# Antibody replacements at a helical site on a bacteriocin immunity protein

An exposed leucine projects from a helix of the target, an Enterococcus bacteriocin immunity protein, and both chains of the starting antibody Fv gather around it.

Target sequence: MSDLKWYAGGAERKKEAMKLIESLMAELPNEAHLEPLRKMLVSYHEELMKEQSAIPYILSRFNIEVSKVLLDHGITLSEKPAEQLKELSRLSNIRYGY

Starting Fv: VH: QVQLQESGPGLVKPSETLSLTCTVSGFSISFNFWHWVRQAPGKGLEWLGVILNDVAMKYNTPFTSRLTISVDTSKNQFSLKLSSVTAADTAVYYCAREKDRYFAHWGQGTLVTVSS VL: EIVLTQSPDFQSVTPKEKVTITCRASQSIGDDLHWYQQKPDQSPKLLIKHASQLQSGIPSRFSGSGSGTDFTLTINSLEAEDAATYYCQQNLFMRVTFGQGTKLEIK

Here is the predicted structure of the unmutated complex.
């Protein structure tokens, strides 16, 4: 038994989340009205990298905060960024031990 | 093709809770802005509120203490609850999808009457 | 709160005539102004989005203009089916308001 599912799941979740955020930032147009979202993505990418809190907790806060930023600024996402955010939301819901 | 359909009781007693559901077909409910709008008989359109992803909401100021909007992703539905209703809450209730600040998709509307 | 004030509240009009309805915003809203038609017992129907963009499937006799605080919906050569109530709407800060409505009737 070289890998514990719970430990390996955490490392894979962090890697996948950071990859999705990086892809999201690359897909967003360079437009002023999107700057609040871009700043938030950079902030959470840094927080995931540092891992000073548990990854599921960081992702749960991200899902709430991204929805609030989108609503507060009236940001309508195109299909691909929206799919990437749906995937990030799913990562926060994965339970250890499966 | 995007379709929205309101459902719920057409008659509600004063002081009770008005509860409506909007069923969305042809579109995913996630990461879309979903609104409730109402229209009292012979009156204009009144915006009630908006929800995104069951965690981000804005309610029109007169309704902040009585109104709850929620999303059920598994059923592709969003809902309205308005507590402590009076006759002034009698109206046709519409659900609507926003795109780029406007409403291109509306439900058919459902009349809710508040009466003893 | 951004208040939208329409004028007139009511107009009785002759077929084939040009009709103009105005909407004035209490503060500048750029081009965040949209127009709807509502016939009795029906849902509102989008006509014009972003002040001047005609929605797909809407007859070309409908047009919109304006920016900032003053906006106009124009119906060139009114038809009998255009008898309805018309609303303007804004959503600049994700807090929606509607104008009070303009009812058009056919003489």
């Amino acid at each position: 038994m070289s890998d514990l599912k719970w430990y390996a799941g955490g490392a894979e979740r962090k890697k996948e989340a950071m990859k999705l955020i990086e892809s999201l930032m690359a897909e967003l147009p360079n437009e002023a009205h999107l700057e609040p979202l871009r700043k938030m993505l950079v902030s959470y990418h840094e927080e995931l990298m540092k891992e000073q809190s548990a990854i599921p907790y960081i992702l749960s806060r991200f899902n709430i905060e991204v929805s609030k930023v989108l609503l507060d600024h009236g940001i309508t996402l195109s299909e691909k960024p929206a799919e990437q955010l749906k995937e990030l939301s799913r990562l926060s819901n994965i339970r250890y031990g499966y | 093709q995007v379709q929205l359909q309101e459902s719920g009781p057409g008659l509600v007693k004063p002081s009770e809770t008005l509860s409506l559901t909007c069923t969305v077909s042809g579109f995913s409910i996630s990461f879309n802005f979903w609104h409730w709008v109402r229209q009292a008989p012979g009156k204009g359109l009144e915006w009630l509120g908006v929800i995104l992803n069951d965690v981000a909401m804005k309610y029109n100021t007169p309704f902040t203490s009585r109104l709850t909007i929620s999303v059920d992703t598994s059923k592709n539905q969003f809902s309205l609850k308005l507590s402590s209703v009076t006759a002034a809450d009698t109206a046709v209730y519409y659900c609507a999808r926003e795109k780029d600040r406007y409403f291109a998709h509306w439900g058919q509307g459902t009349l809710v009457t508040v009466s003893s | 709160e951004i208040v939208l004030t329409q004028s007139p509240d009511f107009q009785s009009v002759t077929p084939k005539e040009k009709v103009t309805i105005t909407c004035r915003a209490s503060q500048s809203i750029g081009d965040d102004l949209h127009w709807y038609q509502q016939k009795p017992d029906q849902s509102p129907k989008l006509l014009i989005k972003h002040a001047s963009q005609l929605q797909s499937g809407i007859p070309s006799r409908f047009s919109g203009s304006g920016s900032g605080t003053d906006f106009t919906l124009t119906i060139n050569s009114l038809e009998a089916e255009d008898a309805a109530t018309y609303y303007c709407q804004q959503n600049l800060f994700m807090r929606v308001t509607f104008g009070q409505g303009t009812k058009l009737e056919i003489k």

That leucine is target L71. HC and LC mark the antibody's heavy and light chains, each numbered sequentially; residues without a chain label belong to the target. Every structure and effect on binding here is computed, not measured. Each variant is compared with the parent sequence, the best design up to that point.

## 1. LC M94N

What happens when LC M94N puts an amide in CDR-L3?

Result: The replacement is predicted to strongly destabilize the complex. The methionine rests against target L71 and G74, whereas the variant cannot be placed reliably. Asparagine is probably too short and polar for this patch.

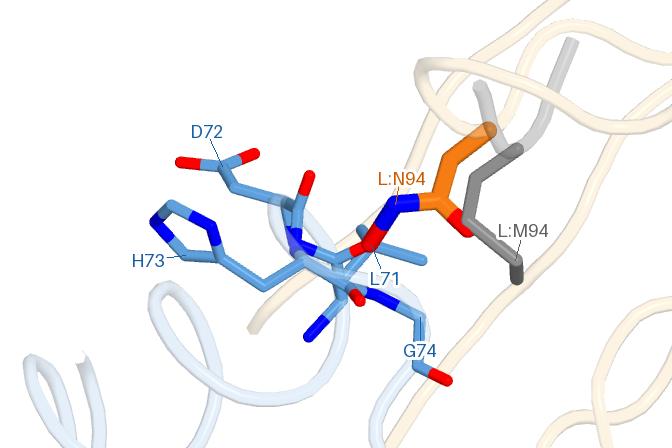
LC M94N near target L71 to G74, with the old side chain gray, the new one orange and target residues blue. The close-ups each come from a single predicted structure, whose polar contacts are dashed; the text goes by what most predictions agree on, which may be fewer bonds.

## 2. HC V55G

How does removing a CDR-H2 side chain with HC V55G play out?

Result: Severe destabilization is predicted. The valine only grazes target I64, S67 and K68, so contacts hardly explain why the binding mode becomes uncertain. Glycine may make the loop too flexible.

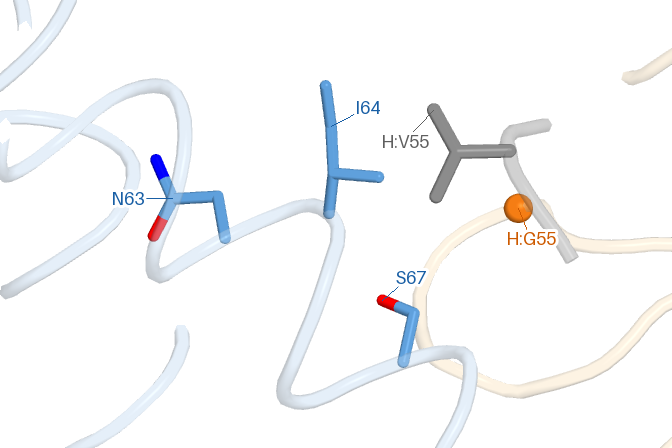
HC V55G, overlaid on the parent pose beside target N63, I64 and S67.

## 3. HC F31D and D100N

What follows from HC F31D in CDR-H1 with HC D100N in CDR-H3?

Result: Together they are predicted to destabilize the complex greatly, leaving no dependable pose. HC F31 lies against target L70, L85 and K86, while HC D100 skims T76. Placing a charge among leucines is a likely cost, though neither replacement is tested alone.

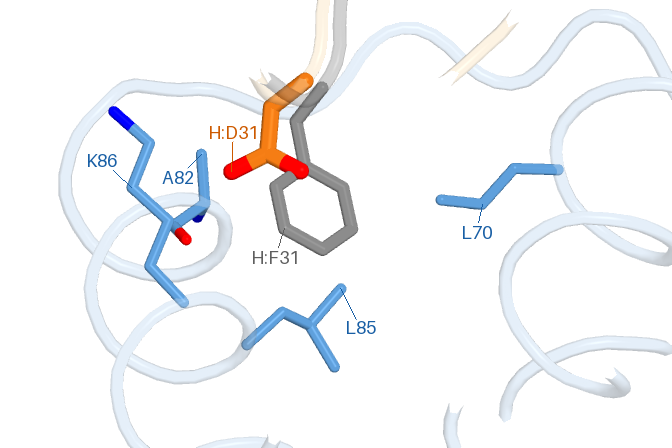
HC F31D, overlaid on the parent pose beside target L70, A82, L85 and K86.

## 4. HC V50D

What does an acidic side chain do in CDR-H2, as in HC V50D?

Result: The complex is predicted to be sharply destabilized. The valine touches target L71, and the variant has no trustworthy placement. Aspartate would presumably shed water beside that leucine without gaining a polar partner.

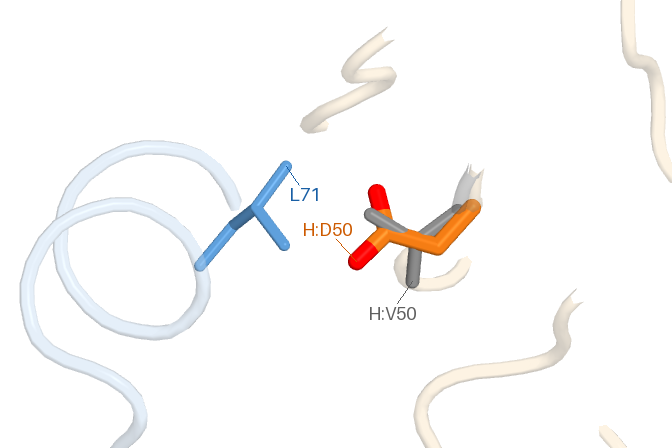
HC V50D, overlaid on the parent pose beside target L71.

## 5. HC N32Q and E98Q

How do HC N32Q in CDR-H1 and HC E98Q in CDR-H3 fare?

Result: They are predicted to stabilize the complex, and both enter the parent sequence. Neither original residue holds a steady contact. Now HC Q32 hydrogen-bonds to the backbone of target L77, and HC Q98 leans on T76. HC F27 also gains E79 and HC F31 gains V66 and A82, while HC V50 loses L71. Longer reach at HC 32 and neutrality at HC 98 may both suit the target loop.

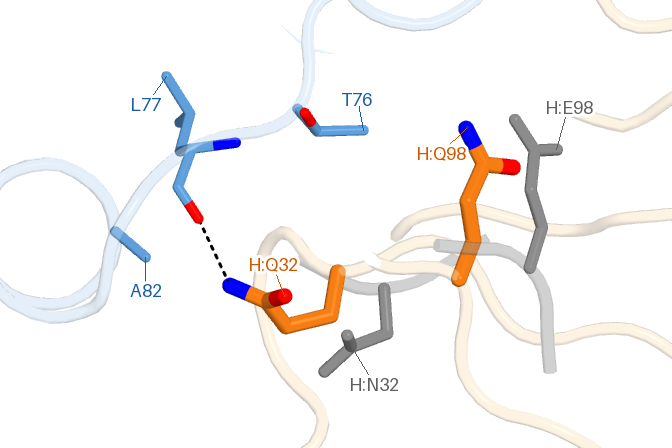
HC N32Q and E98Q with target T76, L77 and A82.

## 6. LC F93N

What comes of trading a CDR-L3 ring for an amide in LC F93N?

Result: Stabilization is predicted, and the replacement is carried forward. Neither residue consistently touches the target, so contacts do not explain the gain.

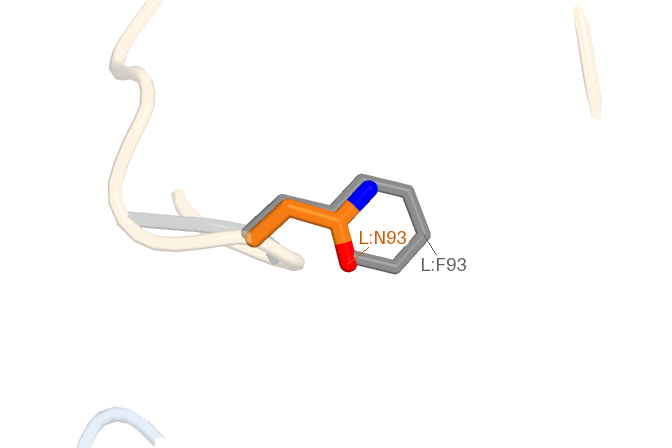
LC F93N, with no target residue close enough to draw.

## 7. HC M57T and LC N91L

How does the complex respond to HC M57T plus LC N91L?

Result: The pair is predicted to destabilize it heavily. HC M57 in CDR-H2 just brushes target L71, and LC N91 in CDR-L3 has no lasting contact. The variant's pose is uncertain, perhaps because a loop changes shape.

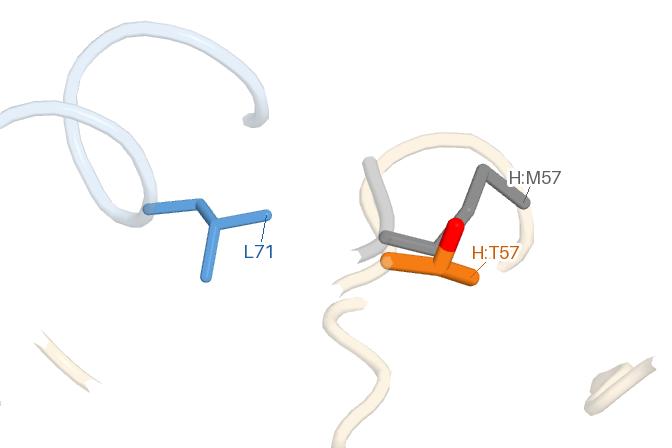
HC M57T beside target L71.

## 8. HC A56V

What is the effect of enlarging a CDR-H2 residue through HC A56V?

Result: A large destabilization is predicted. Alanine sits against target S67 and L71; valine keeps both and adds K68, while HC V55 gains S67. The added contacts do not explain the loss, but a branched side chain may fit poorly so near the helix.

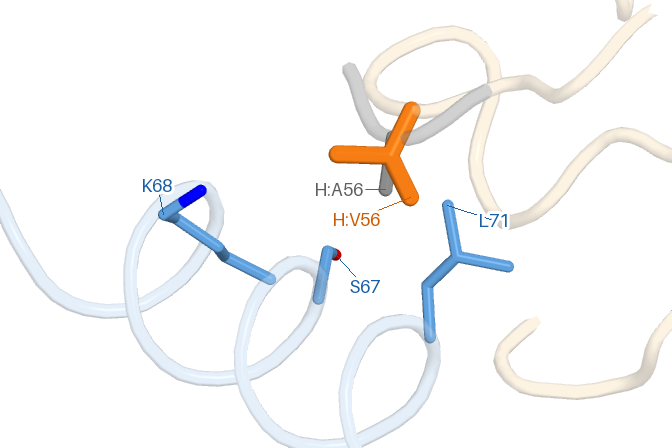
HC A56V with target S67, K68 and L71.

## 9. HC F33W and K58L

What happens with HC F33W in CDR-H1 and HC K58L in CDR-H2?

Result: This combination is predicted to destabilize the complex severely, with no reliable arrangement. HC F33 covers target L70, L71, G74, I75 and T76, and HC K58 meets L71. Tryptophan may crowd this helix-loop junction, although losing the lysine could also matter.

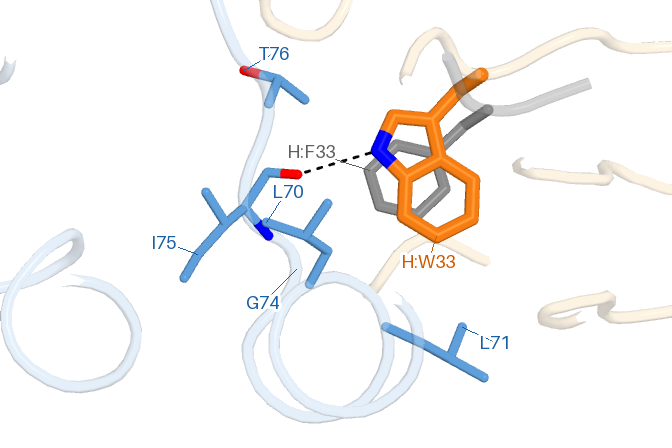
HC F33W with target L70, L71, G74, I75 and T76.

## 10. HC F31L and A56H

Where does pairing HC F31L with HC A56H lead?

Result: Strong destabilization is predicted, and the pose becomes doubtful. HC F31 nestles among target V66, L70, A82, L85, K86 and S89, while HC A56 adjoins S67 and L71. Leucine may underfill the first space, or histidine overfill the second.

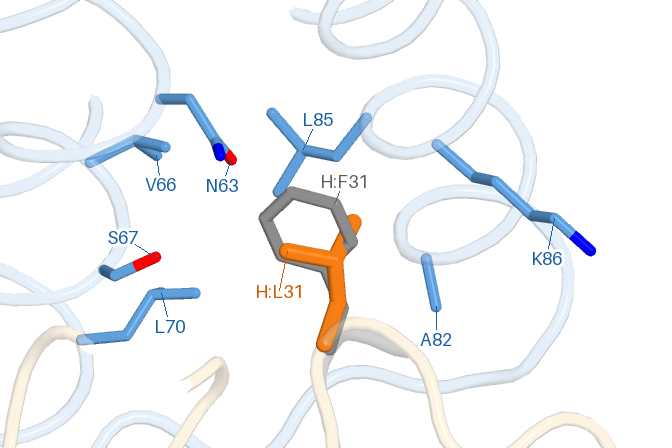
HC F31L, overlaid on the parent pose near target V66, L70, A82, L85 and K86.

## 11. HC N53S and D100N

What do the polar replacements HC N53S and HC D100N do?

Result: They are predicted to destabilize the complex. In CDR-H2, serine preserves the hydrogen bond to target S67. However, the backbone hydrogen bond from HC D100 to T76 gives way to a glancing contact, and HC F31 loses L70. Either replacement might shift the fit.

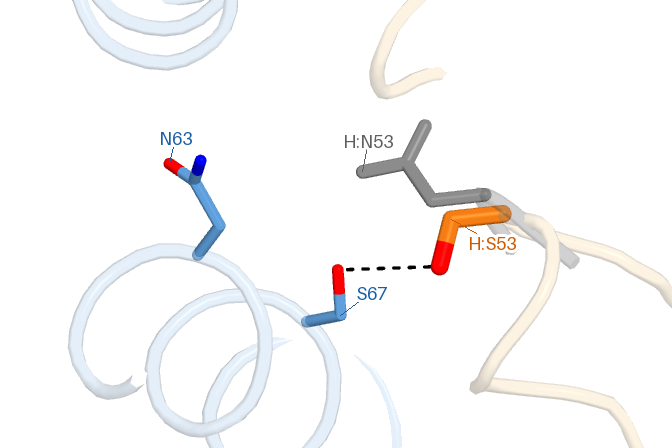
HC N53S with target N63 and S67.

## 12. HC L52T and LC M94I

How do the beta-branched side chains of HC L52T and LC M94I perform?

Result: The prediction is a destabilized complex. In CDR-H2, HC T52 keeps target S67 but loses L70, while LC I94 keeps G74 but loses L71. HC F33 loses I75, though HC V50 regains L71. Shorter reach toward the leucines may be responsible.

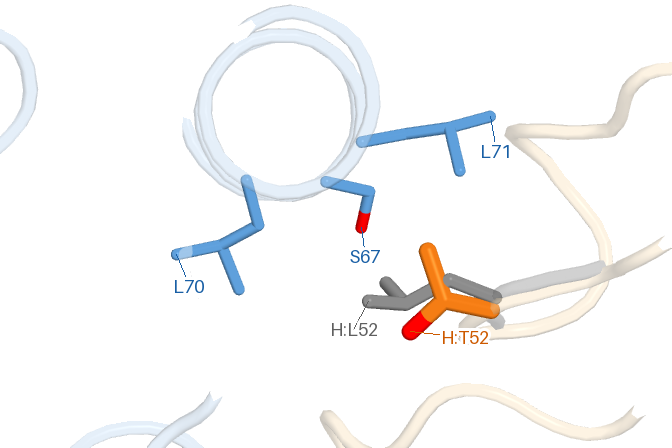
HC L52T with target S67, L70 and L71.

## 13. HC F33L and L52V

What follows when HC F33L and HC L52V shrink neighboring nonpolar side chains?

Result: The pair is predicted to stabilize the complex and joins the parent sequence. HC L33 retains only target L70 and G74. HC V52 keeps S67 and trades L70 for L71, which HC V50 regains and HC K58 largely releases. HC R101 loses its hydrogen bond and packing with G74. The smaller pair may seat more comfortably, despite the lost contacts.

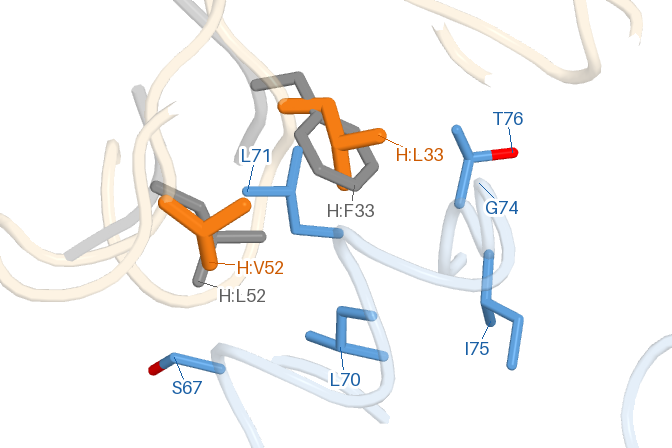
HC F33L and L52V with target S67, L70, L71 and G74 to T76.

## 14. HC L33W and K58F

What do the aromatic replacements HC L33W and HC K58F bring?

Result: They are predicted to greatly destabilize the complex. HC L33 contacts target L70 and G74, and HC K58 scarcely reaches L71; the variant has no convincing pose. Tryptophan's bulk is again a suspect, but again HC 58 changes with it.

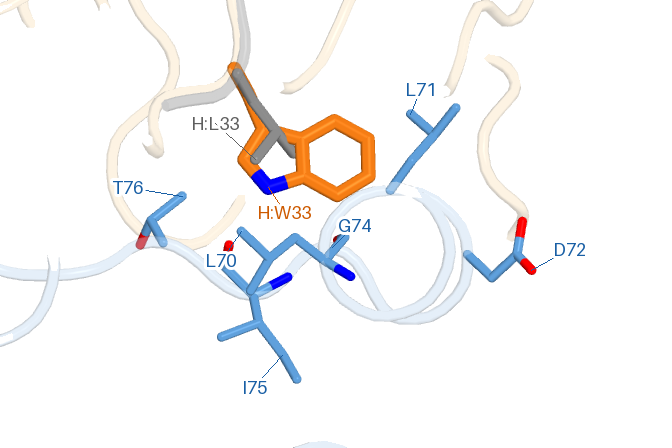
HC L33W, overlaid on the parent pose near target L70, L71, D72 and G74 to T76.

## 15. HC F27N and Q32F

What happens when HC F27N and HC Q32F relocate a ring within CDR-H1?

Result: Major destabilization is predicted. HC N27 lacks the old contact with target E79, and HC L33 loses L70. HC F32 only skirts L77, S78, E79 and A82. Its ring cannot supply glutamine's hydrogen bond to the L77 backbone, which plausibly contributes.

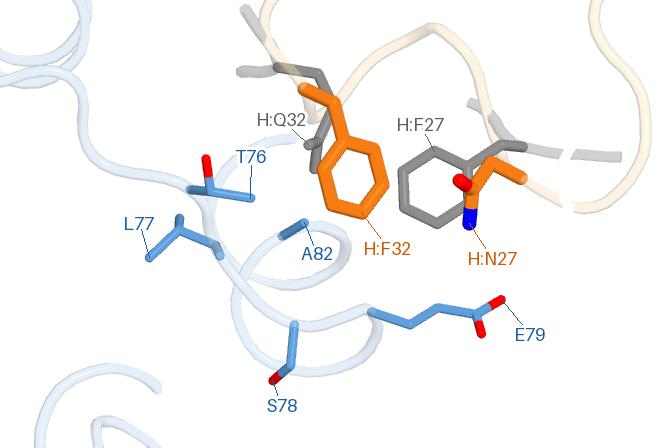
HC Q32F and F27N with target T76 to E79 and A82.

## What the target wants

Variant 13 is the best overall, carrying HC N32Q, F33L, L52V and E98Q with LC F93N. Its complex is predicted to be far more stable than the starting one.

Final Fv: VH: QVQLQESGPGLVKPSETLSLTCTVSGFSISFQLWHWVRQAPGKGLEWLGVIVNDVAMKYNTPFTSRLTISVDTSKNQFSLKLSSVTAADTAVYYCARQKDRYFAHWGQGTLVTVSS VL: EIVLTQSPDFQSVTPKEKVTITCRASQSIGDDLHWYQQKPDQSPKLLIKHASQLQSGIPSRFSGSGSGTDFTLTINSLEAEDAATYYCQQNLNMRVTFGQGTKLEIK

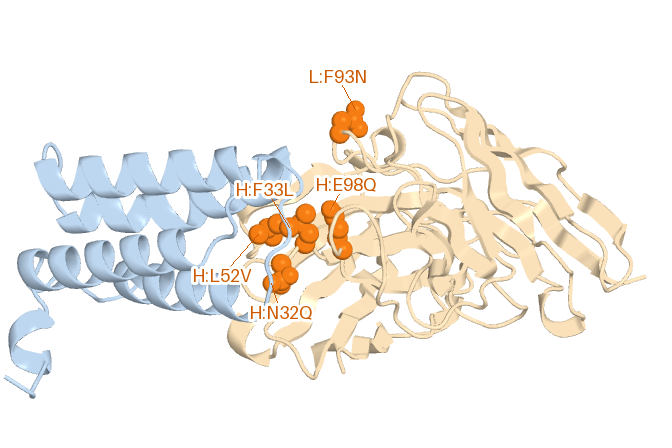
The final complex, with the target pale blue, the binder pale orange and side chains that differ from the start as orange spheres.

The predictions favor modestly sized nonpolar side chains around target L70, L71 and G74, supplied by HC L33, V50, V52 and A56 and LC M94. Alongside them, the HC F31 ring lies among V66, L70, L85, K86 and S89, and HC V55 covers I64.

Hydrogen bonds border this modelled core: HC S28 to target K86, HC N53 to N63 and S67, HC Q32 to the L77 backbone, HC R101 to the H73 backbone, and the HC D100 backbone to T76. HC F27 meets E79, neutral HC Q98 meets T76, and LC N93 is favored without a steady contact.

The predictions argue against aspartate at HC 50, asparagine at LC 94, glycine at HC 55 and anything larger than alanine at HC 56. Less directly, paired replacements warn against tryptophan at HC 33 and against giving up the HC F31 ring or the HC Q32 amide.